A binder for this site has to deal with two kinds of chemistry at once: greasy side chains that favor burial, and nearby charges and backbone groups that need partners if they lose their water. The target is an NAD-dependent epimerase/dehydratase domain-containing protein from Listeriaceae, and the design is a helical minibinder of 63 residues. All structures and outcomes here are computed predictions, untested by experiment.

Target sequence: MRKKRFLITGGCGFIGSQVLKNLIKTPHEIFVIDNLSTGDWSWILERRIDLKICDIRSKDALNYIANVAPHYVIHLAAQTDIPTSIEQQQLDADINILGTLNVLLACKKVANFERFVFASSAAVYGNNTDLPLNEESQKQPQSPYGMSKSMCEQYLSLNENMDGFPYCALRFANVYGNKPLAKKDVISNFWDKLAHQKAPTIFGSGKQTRDFIFVEDIAEALILAIDIKKSGVYNVSTNEQTSINEVFQNISNLLQIELDPVRKAPRLGDVYNSCLSNQKFKEATGWEPTYILQTGLEKLREIKMKETLHATKNSDVVI

Starting binder: MPRRLTKEEKRELKKALRELQRAKRTSSEEEFDAARDRFLSLLKKFGLDRYMTNAVIKELIKE

At the start, binder helix 1 rests L17 and L20 against target I44, while its K24 hydrogen-bonds to the target backbone. Helix 2 covers target L45 and R47, and helix 3 lies across target L36, W41 and I53. Each variant is compared with the baseline, the best design so far. Replacements are always in the binder, as are any residues not identified as the target's.

## Variant 1: Across helices 2 and 3

L40→N + G47→Y + L48→M + N54→W seems to hurt predicted binding badly. Polar N40 only grazes target L45, where leucine packed. W54 still lies against target W41 but lacks asparagine's hydrogen bonds to the backbone of target L36 and W41. Neither loop replacement finds a steady contact, so positions 40 and 54 are the likelier causes.

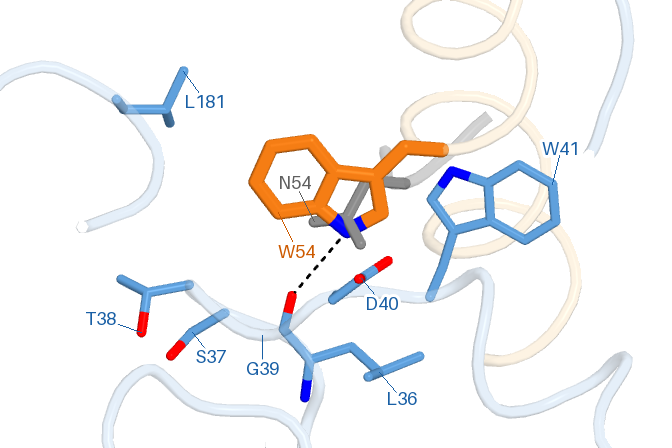
N54→W, with the old side chain in gray, the new one in orange and target residues, including L36 and W41, in blue. Throughout, dashed lines are the polar contacts of just the one model drawn; the text goes by what most predictions agree on, which may be fewer bonds.

## Variant 2: Three positive charges and an amide

For K24→W + R25→V + N54→Q + K58→M, the computed verdict is strongly destabilizing for binding. No reliable placement of the binder emerges, so its new contacts are unknown. In the baseline, K24 bonds to the backbone of target I44, E46 and I49, and R25 pairs with target D50. Disturbing these along with N54 may remove too much polar anchoring.

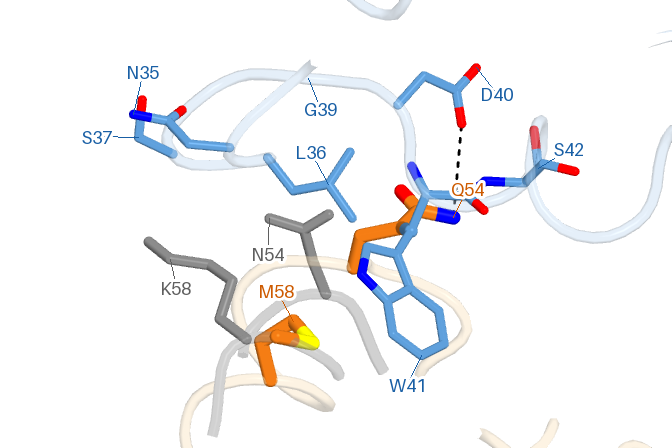
N54→Q and K58→M near target N35, L36, G39 and W41.

## Variant 3: Both ends of the site

The K24→I + L43→Y + K58→W + I61→M variant shows greatly reduced binding in the prediction. I24 sits against target I49 and D50, but a hydrocarbon side chain cannot supply lysine's hydrogen bonds. Y43 also loses leucine's contact with target W41. W58 meets target N35 and M61 stays on target I53, apparently without making up the difference.

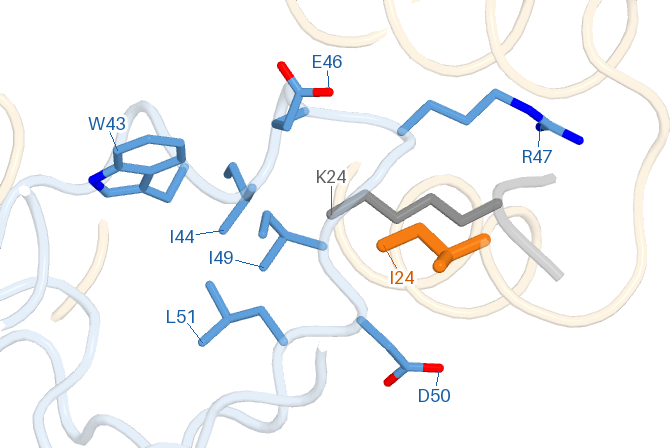
K24→I among target I44, E46, I49 and D50.

## Variant 4: A valine and a glutamate

Should the binder carry L17→V + F32→E, its affinity is expected to fall steeply. Both E32 and neighboring D33 form salt bridges with target R47, while the shorter V17 no longer reaches target I44. Exposed ion pairs compete with water, and here they probably repay little of the lost hydrophobic burial.

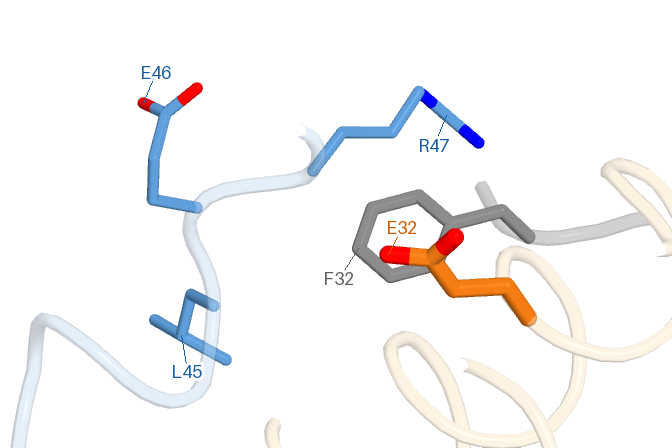
F32→E beside target L45, E46 and R47.

## Variant 5: A lysine and a methionine

The binder is modified through R25→K + N54→M, and its predicted affinity holds about steady, so the baseline stays. K25 gives up the salt bridge to target D50. M54 exchanges backbone hydrogen bonds for packing against target T38, G39 and W41. Those polar contacts thus look replaceable, perhaps because flexible methionine can mold itself to this surface.

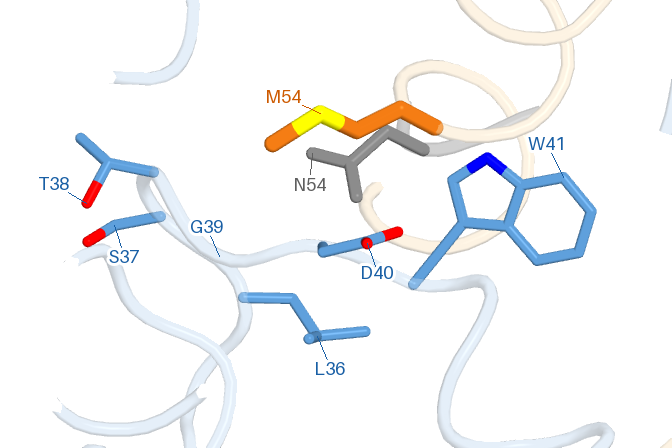
N54→M alongside target T38, G39 and W41.

## Variant 6: Aromatics in helix 2, neighbors in helix 3

F32→Y + L40→F + T53→A + N54→K appears to damage modelled binding severely. The binder's position is too uncertain to read contacts from. Previously, T53 and N54 both touched target W41, L40 met target L45, and F32 met target R47. With so much altered together, no single replacement can be blamed.

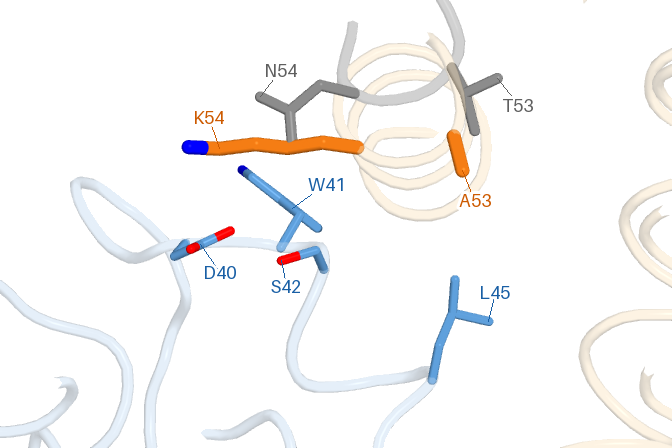
N54→K and T53→A near target D40, W41 and L45, with the old binder laid onto the new pose.

## Variant 7: Two conservative swaps

For S28→N + R36→K, the predicted verdict is stabilizing for binding, and both replacements enter the baseline. Like their predecessors, N28 merely brushes target R47 and K36 skims target L45. Elsewhere, Q21 loses its hydrogen bond to target L51, K24 its packing against target R47, and R25 its salt bridge to target D50. The contacts do not explain the gain.

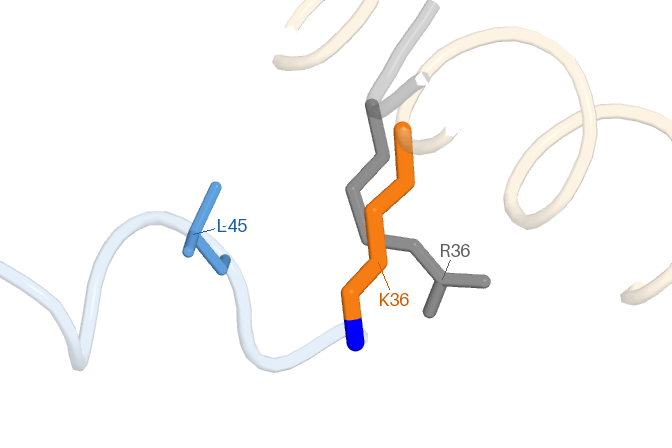
R36→K next to target L45.

## Variant 8: A tyrosine and a glutamine

The L17→Y + R50→Q variant shows essentially unchanged predicted binding and is not kept. Tyrosine takes over leucine's contact with target I44, suggesting there is room for a ring. In the new baseline, R50 only grazes target S315 and D316, so little seems to be sacrificed when Q50 finds no steady partner.

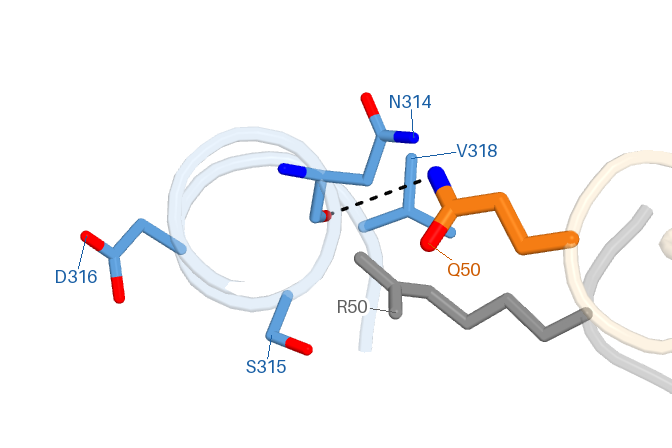
R50→Q near target S315, D316 and V318.

## Variant 9: Positions 40 and 50

If the binder carries L40→Y + R50→K, its computed affinity drops sharply. Y40 keeps the contact with target L45 and extends to target W41 and V318, while K50 meets target D40. However, neighboring F39 switches from target L45 to target W41, and Q21 comes off target I44. The bulkier ring may be making its contacts at the expense of the surrounding fit.

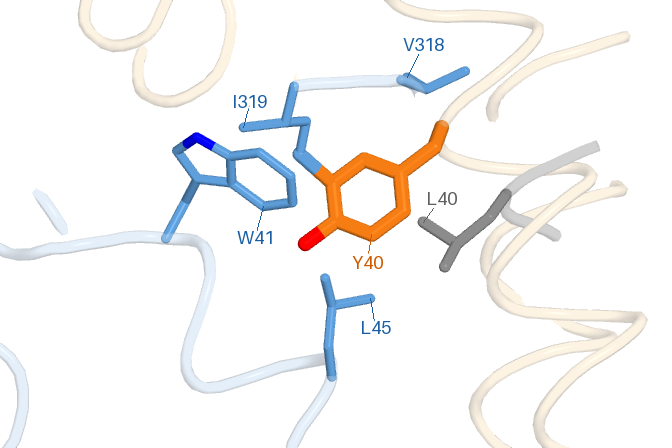
L40→Y with target W41, L45 and V318.

## Variant 10: The two loops

With the binder altered through S27→Y + D49→V, predicted affinity stays roughly level, and the baseline is retained. Both positions touch the target only lightly before and after, with V49 skirting target S315 and D316. Their peripheral location may explain the tolerance, although L17 and L40 also lose their packing against target I44 and L45, respectively.

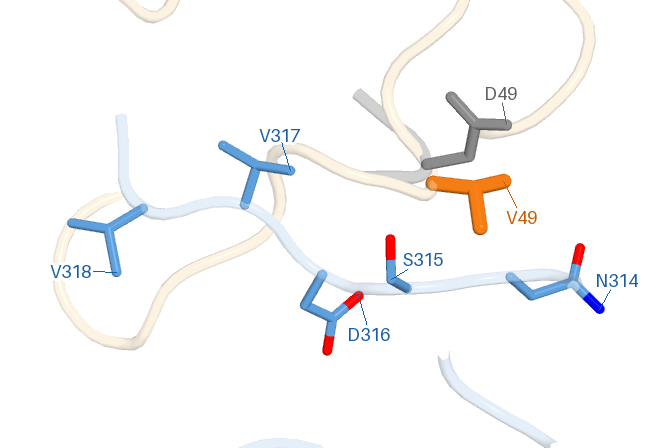
D49→V beside target residues N314 through V318.

## Variant 11: Reshaping helices 1 and 2

L17→I + E29→D + F32→G + F39→I looks very harmful to predicted binding. Glycine removes the ring that covered target L45 and R47, I17 scarcely reaches target I44, and the binder shifts, though I39 stays on target L45. Glycine also tends to weaken helices. D29 and D33 pair with target R47, but again salt bridges appear to be poor compensation for lost packing.

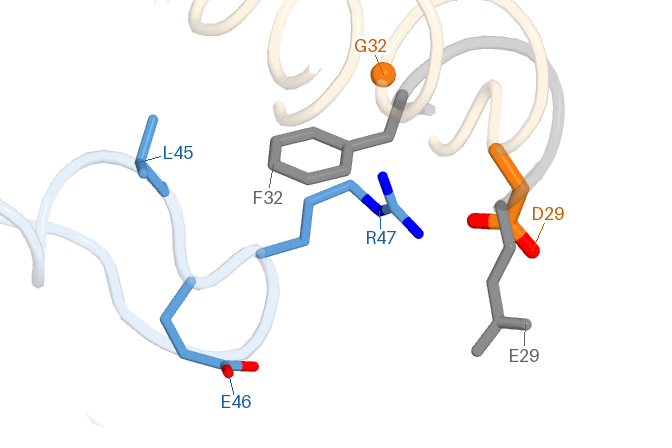
F32→G and E29→D near target L45, E46 and R47.

## Variant 12: Three rings and a leucine

The modelled verdict on E29→Y + L43→Y + D49→L + R50→W is heavily destabilizing for binding. Y29 remains against target R47, and W50 reaches target V318 and I319 at the chain's end, while Y43 and L49 have no steady partners. The cost may be indirect: L17 leaves target I44, and K24 loses its bond to the backbone of target E46.

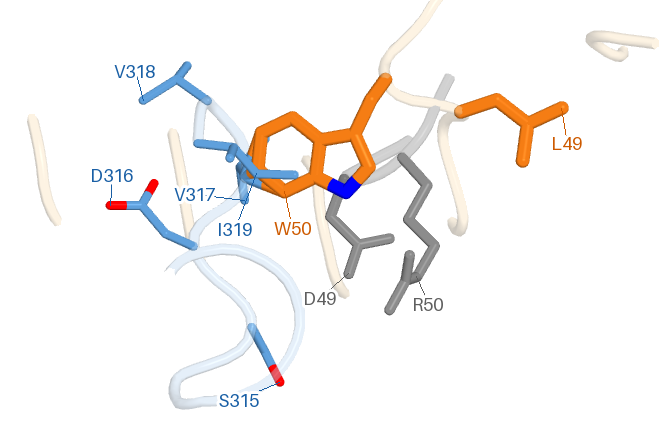
R50→W and D49→L near target D316, V318 and I319, with the old binder laid onto the new pose.

## Variant 13: Two smaller side chains, two larger

The L17→V + S27→Y + F39→L + K44→R variant shows reduced binding in the model. V17 still meets target I44 and R44 finds target V318, while Y27 makes no lasting contact. Where F39 pressed against target L45, leucine only brushes it. Thinner coverage of that hydrophobic side chain is a plausible cause, though M52 also slips off target W41.

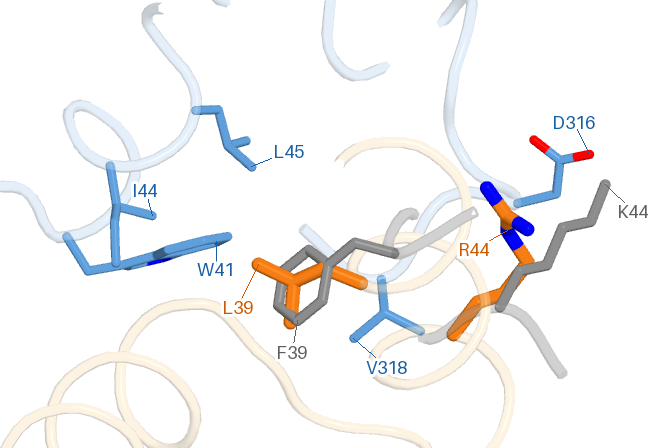
F39→L and K44→R with target I44, L45 and V318.

## Variant 14: Positions 40 and 54

Should the binder take on L40→R + N54→Y, its affinity is predicted to fall a long way. Y54 looks well connected, bonding to the backbone of target L36, S37 and T38 and leaning on target W41. Yet R40 largely lets go of target L45, and K58 leaves target L36. A charge beside a greasy patch, a bulky ring at 54, or both could be responsible.

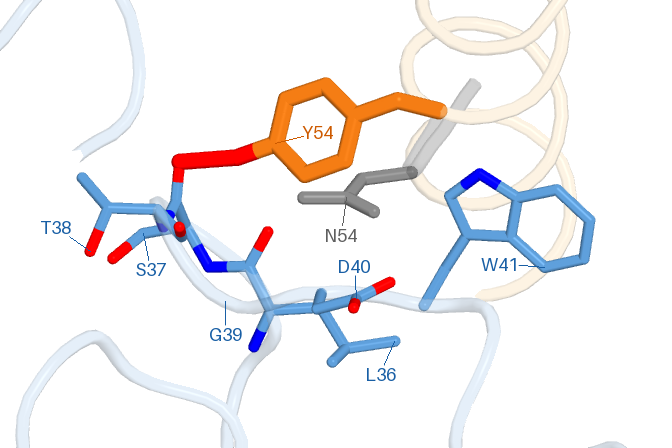
N54→Y against target L36, S37, T38 and W41.

## Variant 15: A charge reversal and branched side chains

The changes E29→K + D49→T + M52→I + N54→V send computed affinity far lower. The model cannot place this binder with confidence, leaving only the old contacts as clues. K29 puts a positive charge where glutamate met target R47, and valine's side chain cannot reproduce N54's bonds to the backbone of target L36, G39 and W41. Its branched shape may also fit less readily than methionine did.

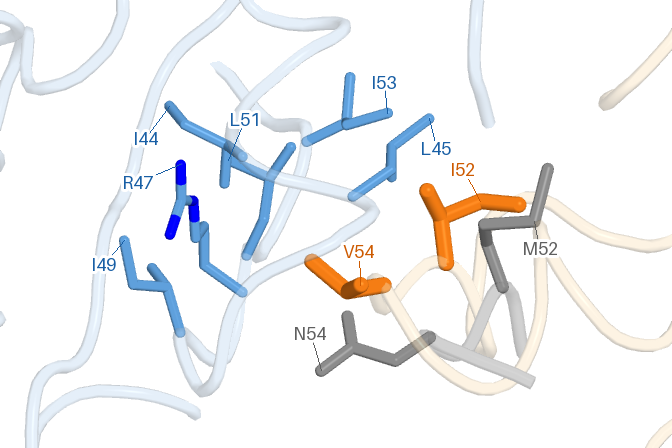
N54→V and M52→I near target I44, L45, I49 and L51, with the old binder laid onto the new pose.

## Variant 16: A methionine and a phenylalanine

D49→M + N54→F seems to weaken predicted binding. M49 stays at the fringe, just touching target I319. F54 rests against target L36 and S37 without asparagine's hydrogen bonds, and K58 loses its contact with target L36. That same loss accompanied tryptophan and tyrosine at 54, suggesting that a rigid ring disturbs how helix 3 sits.

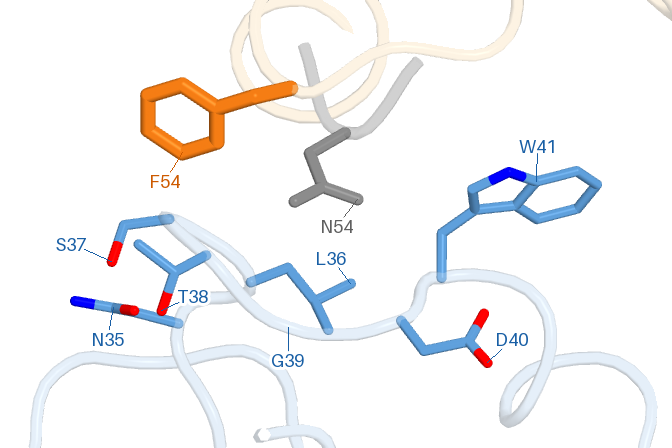
N54→F beside target L36, S37, G39 and W41.

## Variant 17: Along helix 3

For R50→Q + T53→V + I57→L + K58→R, the computed verdict is stabilizing for binding, and all four replacements are kept. Q50 hydrogen-bonds through its backbone to target W41, and nonpolar V53 settles against that ring, which threonine only grazed. Position 57 moves from target W41 to target L36 and I53. R58 bonds to the backbone of target N35 while lying along target L36 and S37.

Elsewhere, Q21 and R25 regain their polar contacts with target L51 and D50. Helix 3 plausibly fits better as a whole, but no replacement can take individual credit.

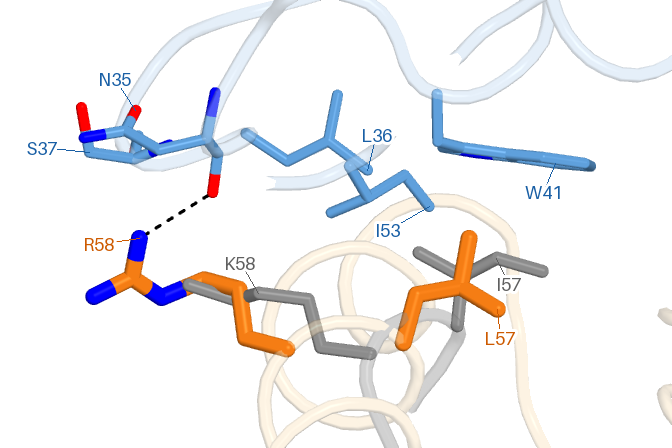
K58→R and I57→L among target N35, L36, S37, W41 and I53.

## What this target wants

The best design overall is variant 17, which carries S28→N + R36→K + R50→Q + T53→V + I57→L + K58→R and has a confidently predicted interface.

Final binder: MPRRLTKEEKRELKKALRELQRAKRTSNEEEFDAAKDRFLSLLKKFGLDQYMVNAVLRELIKE

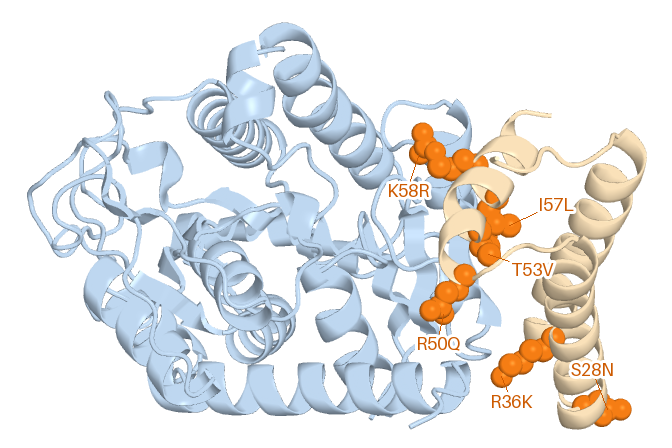
The final complex, with the target in pale blue, the binder in pale orange and side chains that differ from the start as orange spheres.

The predictions favor close-fitting hydrophobic cover: L17 on target I44, F39 and L40 on target L45, L43 and V53 on target W41, and L57 and I61 over the target's L36 and I53 patch. Target R47 seems better served by the ring of F32 than by added salt bridges.

Around that cover, they favor hydrogen-bond donors that reach the target backbone: Q21 to target L51, K24 to target I44, E46 and I49, N54 to target L36 and G39, and R58 to target N35. Methionine appears tolerable at 54, as do tyrosine at 17 and some changes at loop positions 27 and 49.

The predictions disfavor designs that replace K24 or L40, shrink F32 or F39, put tyrosine at 43, or put an aromatic ring at 54. Because replacements always came in groups, these are patterns rather than isolated effects. Together they point toward nonpolar side chains sized to the surface, bordered by polar ones that meet its exposed backbone.